# Reading an Interface Residue by Residue: A Minibinder Against a Mor Transcription Activator Domain Protein

The target is the Mor transcription activator domain protein from Neisseriales, and the binder is a 65-residue minibinder.

Target sequence: MKLDDVTELLPESIQEIAHLIGYPAALALVTTFGGTTLAVAMAVTDKGVANFQYLAEAIGQREAEILTRHYGGDVLYIPRCYTALQELRDRELCRRFDELNAEHSANWTVQQLALHYKLADRTVWRILKRPSRLAVPEQPALF

Starting design: DEELERRMLSALLEFIIALLDVLEDYEASDDPDSPEAERRFPEEARRIMREYREPFREFREELEQ

The predicted pose of the binder on its target:
């Protein structure tokens, strides 16, 4: 999986935010505020300063400054992105299975992945058996 | 270079896994709409962000060399 694959699964509004503040901060924003409307306060009042500090604790000081400079005074809807985050996890899980299964049994590999991803073994098997959701299989040059 | 980008992507995916654990714990809560659950969720997300802050800062510095 490549960084562009991460971008394509995210809503366009989050892609814009990620280009401003980076993916770790953008994903922290989605995790903290997903499904809510975020008022990007200008830090002019005591309330605005408190709102900024809350944002900075979630995504980082530098990143909060960047976001405030770009969107200050605006209200942003933050999508939850839960399905996109699950898809990203599931793709990496499948990739790691292929790596580990080259040197270990499938059952052992599933057990290790279940422990790492905090999933039930049956859930790991379900993920491994599903068809690809994003790209046409066996065409790496396009995706 | 390509190895650095691969390491960054791997760290990002580990970060996503940690965030999903928080989200799934929130979704499995007996009362996910309670003020207690809504308060706990941001605190857990902030803890994870703090854990991953240093690795991503190190990657950023290496890219800028």
């Amino acid at each position: 999986m490549k960084l562009d694959d991460v971008t394509e699964l995210l809503p366009e509004s989050i892609q814009e935010i990620a280009h401003l503040i980076g993916y770790p901060a953008a994903l922290a924003l989605v995790t903290t505020f997903g499904g809510t409307t975020l008022a990007v306060a200008m830090a002019v009042t005591d309330k605005g300063v408190a709102n900024f500090q809350y944002l900075a604790e979630a995504i980082g000081q530098r990143e909060a400054e960047i976001l405030t400079r770009h969107y200050g005074g605006d209200v942003l809807y933050i999508p939850r992105c839960y399905t996109a985050l699950q898809e990203l996890r599931d793709r990496e899980l499948c990739r790691r299975f292929d790596e580990l299964n080259a040197e270990h049994s499938a059952n052992w590999t599933v057990q290790q992945l279940a422990l790492h991803y905090k999933l039930a073994d049956r859930t790991v098997w379900r993920i491994l058996k599903r068809p690809s959701r994003l790209a046409v299989p066996e065409q790496p040059a396009l995706f | 270079d390509e190895e650095l980008e691969r390491r960054m992507l791997s760290a990002l995916l580990e970060f996503i896994i940690a965030l999903l654990d928080v989200l799934e714990d929130y979704e499995a809560s007996d009362d996910p709409d309670s003020p207690e659950a809504e308060r706990r969720f941001p605190e857990e997300a902030r803890r994870i962000m703090r854990e991953y802050r240093e690795p991503f800062r190190e990657f950023r510095e290496e890219l800028e060399q």

None of these proteins was made or assayed: every structure and every effect on binding described here is a computed prediction.

## Arg6Trp + Glu14Leu + Leu20Arg

This variant changed three residues of the binder's first helix, and its predicted affinity was lower than that of the incumbent, here the starting design. In the incumbent, Arg6 sat near the target's Arg95, a like charge. Glu14 hydrogen-bonded to the target's His116, and Leu20 packed against Tyr82, Leu85, Gln86 and Arg89. The variant could not be placed on the target with confidence, so its new contacts cannot be read. One likely problem is Arg20, which would bring a positive charge towards the target's Arg89, but the three changes were not separated. The starting design remained the incumbent.

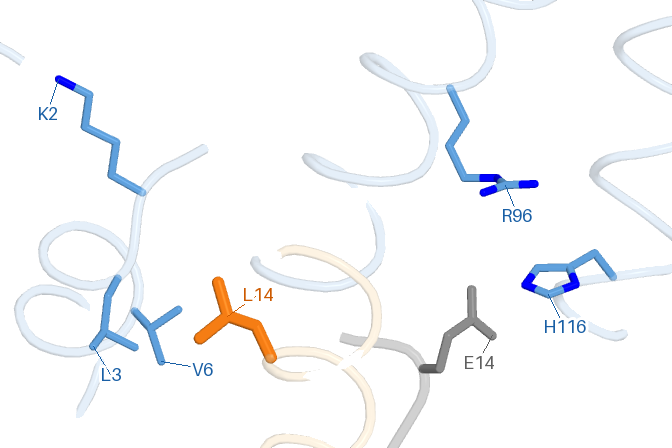
Close-up of Glu14Leu, laid onto the earlier design's pose, with the old side chain gray, the new one orange and the target's residues blue, among them Arg96 and His116. The close-ups each come from a single predicted structure, whose polar contacts are dashed; the discussion ignores those that don't recur across predictions.

## Arg6Met + Glu14Ser + Arg53Glu

With these changes, two in the first helix and one in the second, predicted affinity was essentially unchanged, and the incumbent stayed in place. Met6 found no steady partner on the target. Ser14 gave up the hydrogen bond to His116 and only grazed Tyr117. Arg53 had made just a slight contact with the target's Gly60, and Glu53 made none that lasted. Elsewhere, the binder's Ile17 gained packing on Arg89 and Leu119, and Asp21 on Leu119, while the salt bridges from Asp21 to Lys118 and from Glu27 to Arg80 disappeared. The new nonpolar packing may have offset the lost polar contacts.

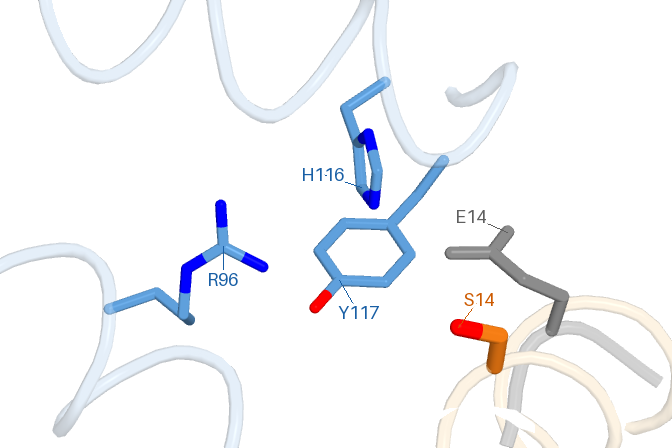
Close-up of Glu14Ser with the target's Arg96, His116 and Tyr117.

## Glu14Gln + Ile17Val + Phe56Ile

This variant was a poorer predicted binder than the incumbent, which was kept. Before the changes, Glu14 hydrogen-bonded to the target's His116, Ile17 packed on Tyr117, and Phe56, in the second helix, packed on Pro24. No trustworthy placement emerged for the variant, so the fate of these contacts is unknown. Isoleucine is nonpolar like phenylalanine but lacks the flat aromatic ring, which may have weakened the packing on Pro24. With three changes made together, that remains only a possibility.

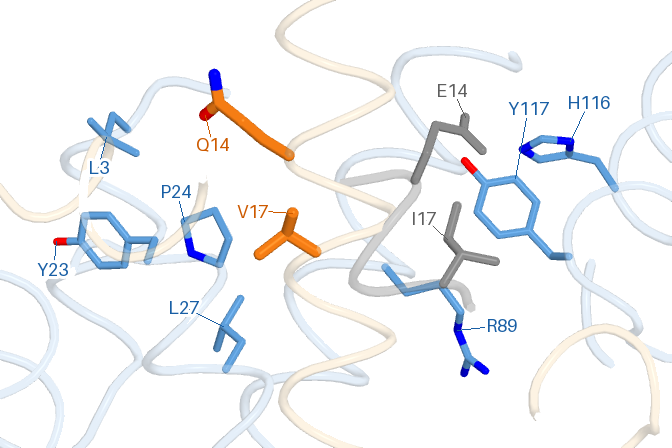
Close-up of Glu14Gln and Ile17Val, laid onto the earlier design's pose, with the target's His116, Tyr117 and Arg89 among the residues drawn.

## Leu9Lys

This single change, near the start of the first helix, lowered predicted affinity, and the incumbent was retained. Leu9 had packed on the target's Met1 and Lys2. The model gave no reliable position for the variant, so no replacement contact can be described. Charge offers a plausible reason: lysine puts a positive group beside the target's own Lys2, where leucine had offered a neutral, greasy surface.

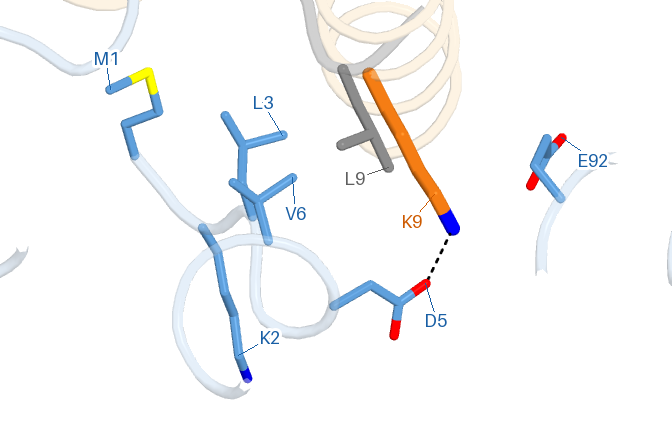
Close-up of Leu9Lys with the target's Met1, Lys2 and Glu92 among the residues drawn.

## Met49Ile

Changing this residue of the second helix gave a better predicted binder, and the variant became the incumbent. Met49 had packed on the target's Ala25 and Ala28, whereas Ile49 packed on Ala28 alone. The count of neighbors therefore does not explain the gain. Perhaps the shorter isoleucine side chain simply suited the tight space beside a small alanine better than the long methionine did.

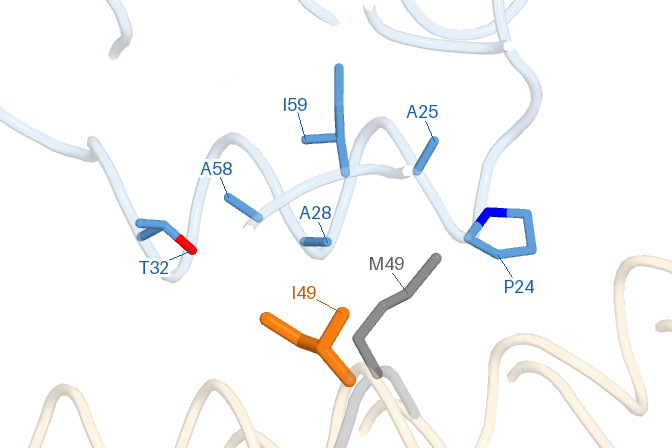
Close-up of Met49Ile with the target's Ala25, Ala28 and Ala58 among the residues drawn.

## Glu24Leu + Ile49Phe + Arg60Tyr

Predicted affinity fell a long way with this variant, and the Met49Ile design remained the incumbent. There, Glu24 of the first helix packed on the target's Tyr82 and formed a salt bridge with Arg89. In the second helix, Ile49 packed on Ala28, and Arg60 lay against Arg62 despite the like charge. The variant had no dependable pose. Leucine cannot form a salt bridge with Arg89, which may have contributed, but the shares of the three changes cannot be told apart.

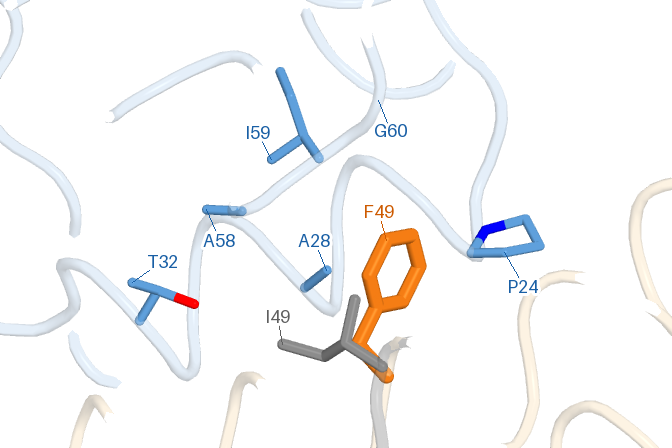
Close-up of Ile49Phe with the target's Ala28, Thr32 and Ala58 among the residues drawn.

## Leu23Thr

This change towards the end of the first helix made a poorer predicted binder, so the incumbent was unchanged. Leu23 had packed on the target's Thr31 and Tyr82. Thr23 kept Tyr82 but lost Thr31. Threonine is smaller and more polar than leucine, so it probably covered less of the nonpolar surface here.

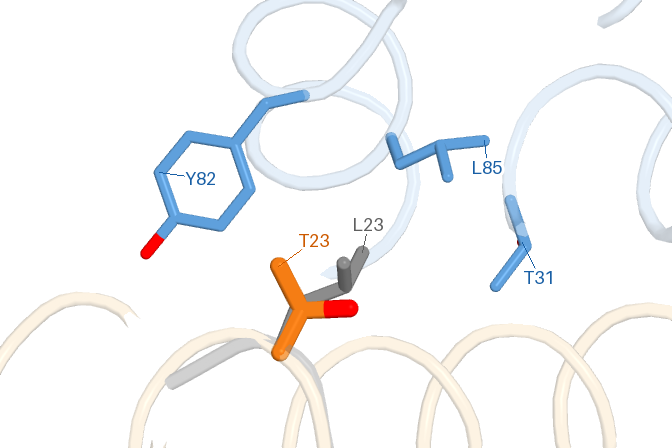
Close-up of Leu23Thr with the target's Thr31, Tyr82 and Leu85.

## Arg60Glu

Reversing the charge at this position in the second helix made predicted affinity much lower, and the incumbent held its place. On paper the change looks attractive, because Arg60 lay against the target's Arg62, a like charge, and glutamate would be its opposite. The variant, however, could not be confidently docked, and the known contacts do not explain so large a drop. The lesson is one of caution: a like-charge pair in a model does not guarantee that reversing one partner will help.

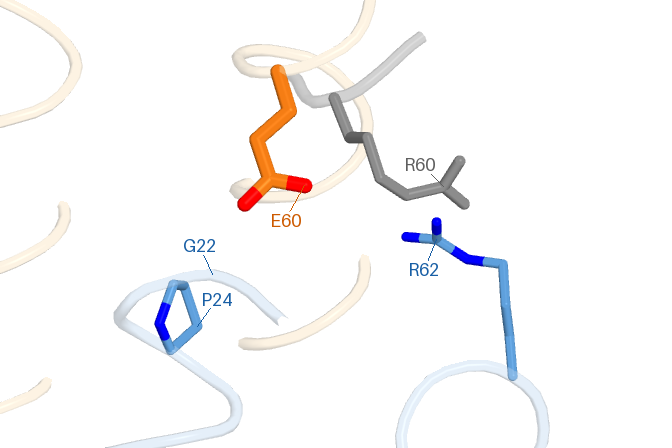
Close-up of Arg60Glu with the target's Gly22, Pro24 and Arg62.

## Phe15Tyr + Glu24Ser + Ala45Glu

This variant was a far poorer predicted binder, and the incumbent was kept. Phe15 had packed on the target's Pro24 and Leu27, Glu24 had paired with Arg89 while packing on Tyr82, and Ala45, in the second helix, had made slight contact with Thr31. The new arrangement could not be modelled with confidence. Serine carries no charge to pair with Arg89, a plausible part of the loss, though no change was tested alone.

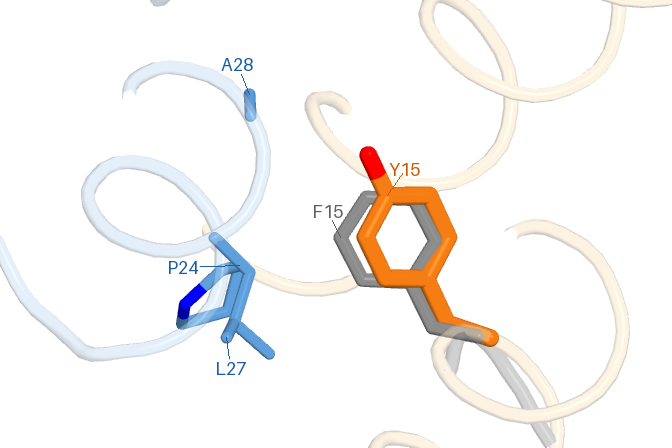
Close-up of Phe15Tyr, laid onto the earlier design's pose, with the target's Pro24, Leu27 and Ala28.

## Val22Ala + Arg53Gln + Glu64Ala

Here too predicted affinity dropped sharply, and the incumbent stayed. Val22, in the first helix, had no steady contact with the target. In the second helix, the side chain of Arg53 hydrogen-bonded to the backbone of the target's Glu57, and Glu64 made only slight contact with Arg62. The model offered no confident pose for the variant. These modest contacts do not account for the size of the fall, and an earlier variant containing Arg53Glu had matched its incumbent.

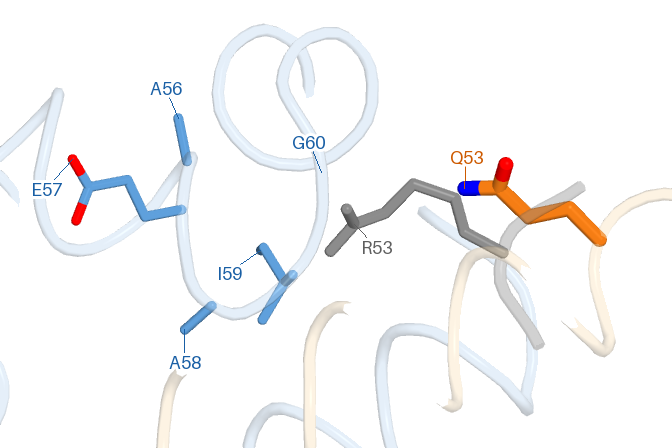
Close-up of Arg53Gln with the target's Ala56, Glu57 and Gly60 among the residues drawn.

## Ile17Ala

This change, in the first helix, raised predicted affinity, and the variant became the new incumbent. Ile17 had packed on the target's Tyr117, and Ala17 still did. Since the partner was the same, the likeliest reason is size: the smaller side chain may have rested beside the bulky tyrosine with less crowding.

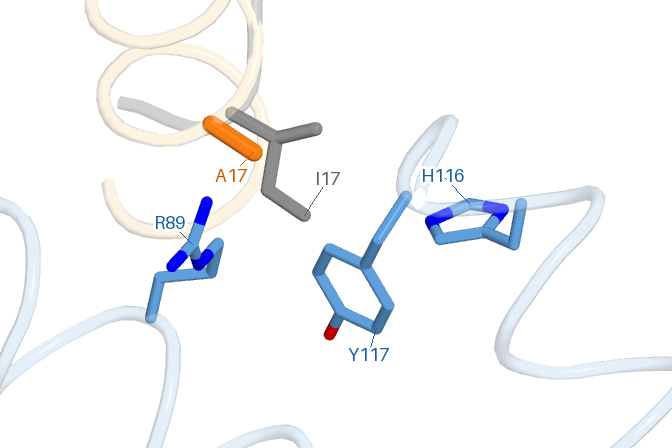
Close-up of Ile17Ala with the target's Arg89, His116 and Tyr117.

## Leu9Tyr

Predicted affinity was lower for this variant, leaving the incumbent in place. Leu9 had packed on the target's Lys2, but in the variant the whole binder shifted and Tyr9 packed on Ala84 instead. Two salt bridges were lost along the way, from the binder's Glu14 to Arg96 and from its Asp21 to Lys118. Tyrosine is larger and more polar than leucine, and may not have been accommodated in the original spot.

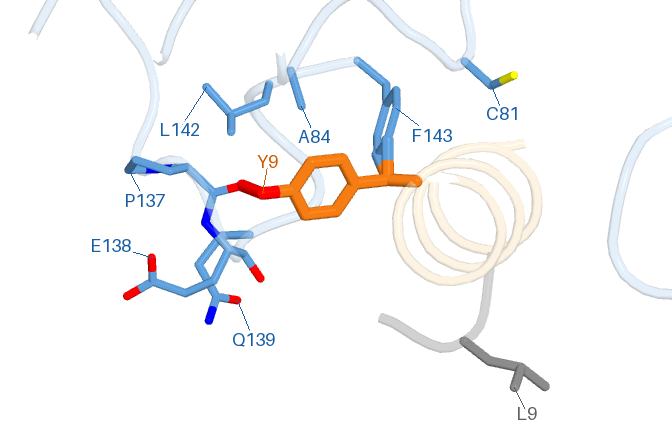
Close-up of Leu9Tyr, with the old binder laid onto the new pose and the target's Ala84, Cys81 and Pro137 among the residues drawn.

## Pro42Arg

This change at the start of the second helix gave a better predicted binder, which was carried forward as the incumbent. Pro42 had no steady contact with the target, and Arg42 made only a slight one, with Tyr54. So small a contact does not explain the improvement.

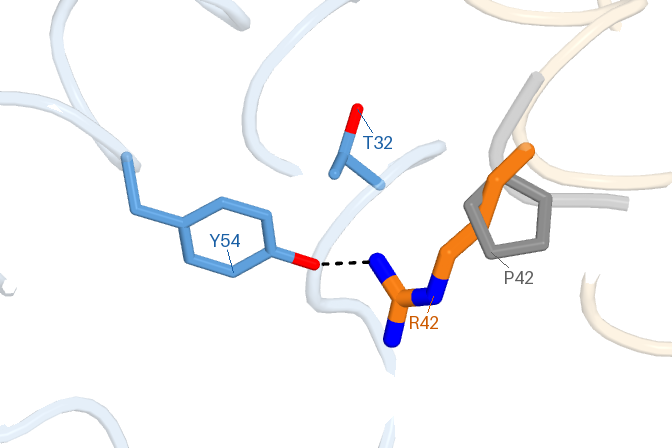
Close-up of Pro42Arg with the target's Thr32 and Tyr54.

## Glu24Asn + Arg46Glu + Phe56Met

This variant was a much poorer predicted binder, and the incumbent was not replaced. The binder shifted on the target. Asn24 packed on Lys118, where Glu24 had packed on Tyr82 and paired with Arg89. Glu46 packed on Thr31, where Arg46 had lightly touched Glu57, and Met56 kept the packing on Pro24. The binder's Leu12 exchanged Pro24 and Leu27 for Val6, and Leu9 lost Lys2. Losing the charge that paired with Arg89 is a reasonable suspect, but the three changes came together.

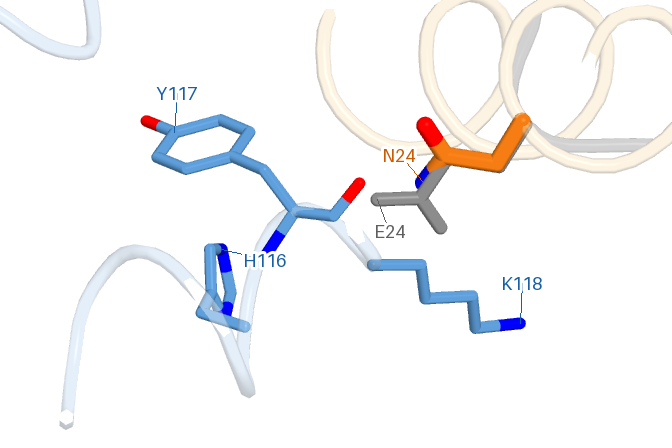
Close-up of Glu24Asn, with the old binder laid onto the new pose and the target's His116, Tyr117 and Lys118.

## Glu14Asp + Leu19Phe + Asp21Val

Predicted affinity barely moved with these three first-helix changes, and the incumbent stayed. Asp14 kept the salt bridge to the target's Arg96 but lost the hydrogen bond to His116. Phe19 exchanged Leu27 for Tyr82 and Leu85 while holding Thr31. Val21 still packed on Lys118 but could no longer form a salt bridge with it. The larger aromatic side chain at position 19 may have compensated for the lost polar contacts.

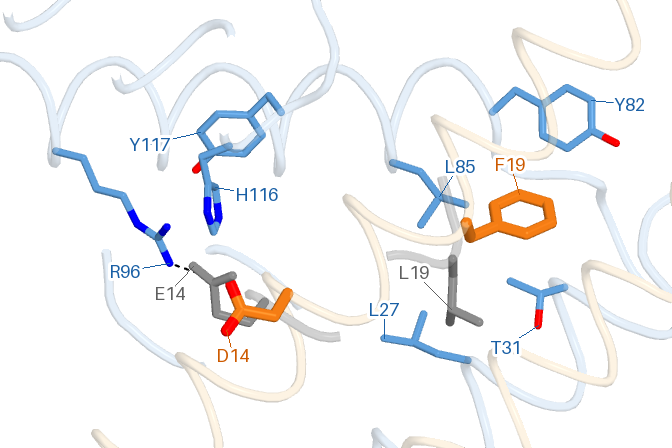
Close-up of Leu19Phe and Glu14Asp with the target's Tyr82, Leu85, Arg96 and His116 among the residues drawn.

## Ser10Glu + Leu19Phe + Ile49Ala

This variant had higher predicted affinity and became the incumbent. Neither Ser10 nor Glu10 had a steady contact with the target. Phe19 again packed on Thr31, Tyr82 and Leu85. Ala49 touched Ala28, Thr32 and Ala58 only lightly, where Ile49 had packed on Ala28. The binder's Phe15 moved from Pro24 to Ala28 and Thr31. Phenylalanine's added nonpolar surface may have helped, but the gain cannot be assigned to any one change.

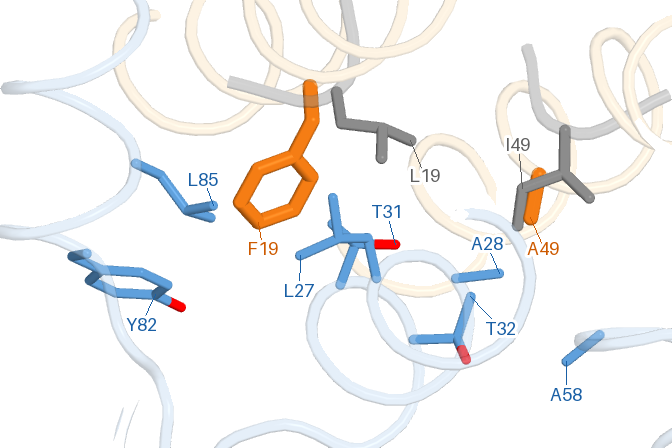
Close-up of Leu19Phe and Ile49Ala with the target's Ala28, Thr31, Tyr82 and Leu85 among the residues drawn.

## The Final Design

That last variant was the best of all. It differs from the starting design by Ser10Glu, Ile17Ala, Leu19Phe, Pro42Arg and Met49Ala, and its predicted affinity is far higher.

Final design: DEELERRMLEALLEFIAAFLDVLEDYEASDDPDSPEAERRFREEARRIAREYREPFREFREELEQ

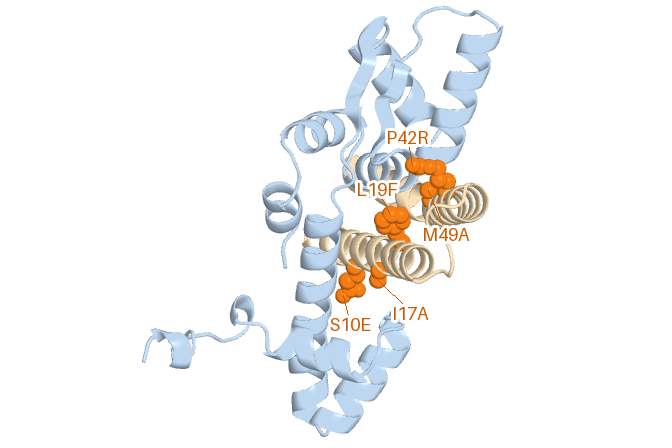
The whole final complex, with the target pale blue, the binder pale orange and the side chains that differ from the starting design shown as orange spheres.

## What This Target Wants from a Binder

The predictions favor a first helix with a broad nonpolar face. Binder residues Leu12, Phe15, Ile16, Phe19 and Leu23 cover a target surface that includes Tyr23, Pro24, Leu27, Thr31, Tyr82 and Leu85, while Leu13 and Leu20 extend it towards Leu88 and Arg89. Leucine is favored at 9 and 23: lysine and tyrosine did worse at 9, as did threonine at 23. Phenylalanine at 19 looks acceptable and perhaps helpful, though it was never tested alone.

Small side chains are favored at two places. Alanine beat isoleucine at 17, beside the target's Tyr117. At 49, near Ala28, isoleucine beat methionine, and alanine appeared in a better combination; phenylalanine appeared in a much poorer one.

Around this nonpolar face, charge should complement the target. Glu24 pairs with Arg89, and all three variants that replaced it were far poorer, though always alongside other changes. Glu14 and Asp21 pair with Arg96 and Lys118, but combinations altering them sometimes broke even, so they seem less strict. In the second helix, Arg46 and Arg50 pair with Glu57, and Arg53 hydrogen-bonds to the backbone of Ala56 and Glu57; the evidence on replacing Arg53 is mixed. Arg60 is best left alone, since glutamate there was far poorer for reasons the contacts do not show.

What to avoid, then, is a positive charge at position 9, a loss of nonpolar surface at 23, and a charge reversal at 60 made only because the model shows like charges close together.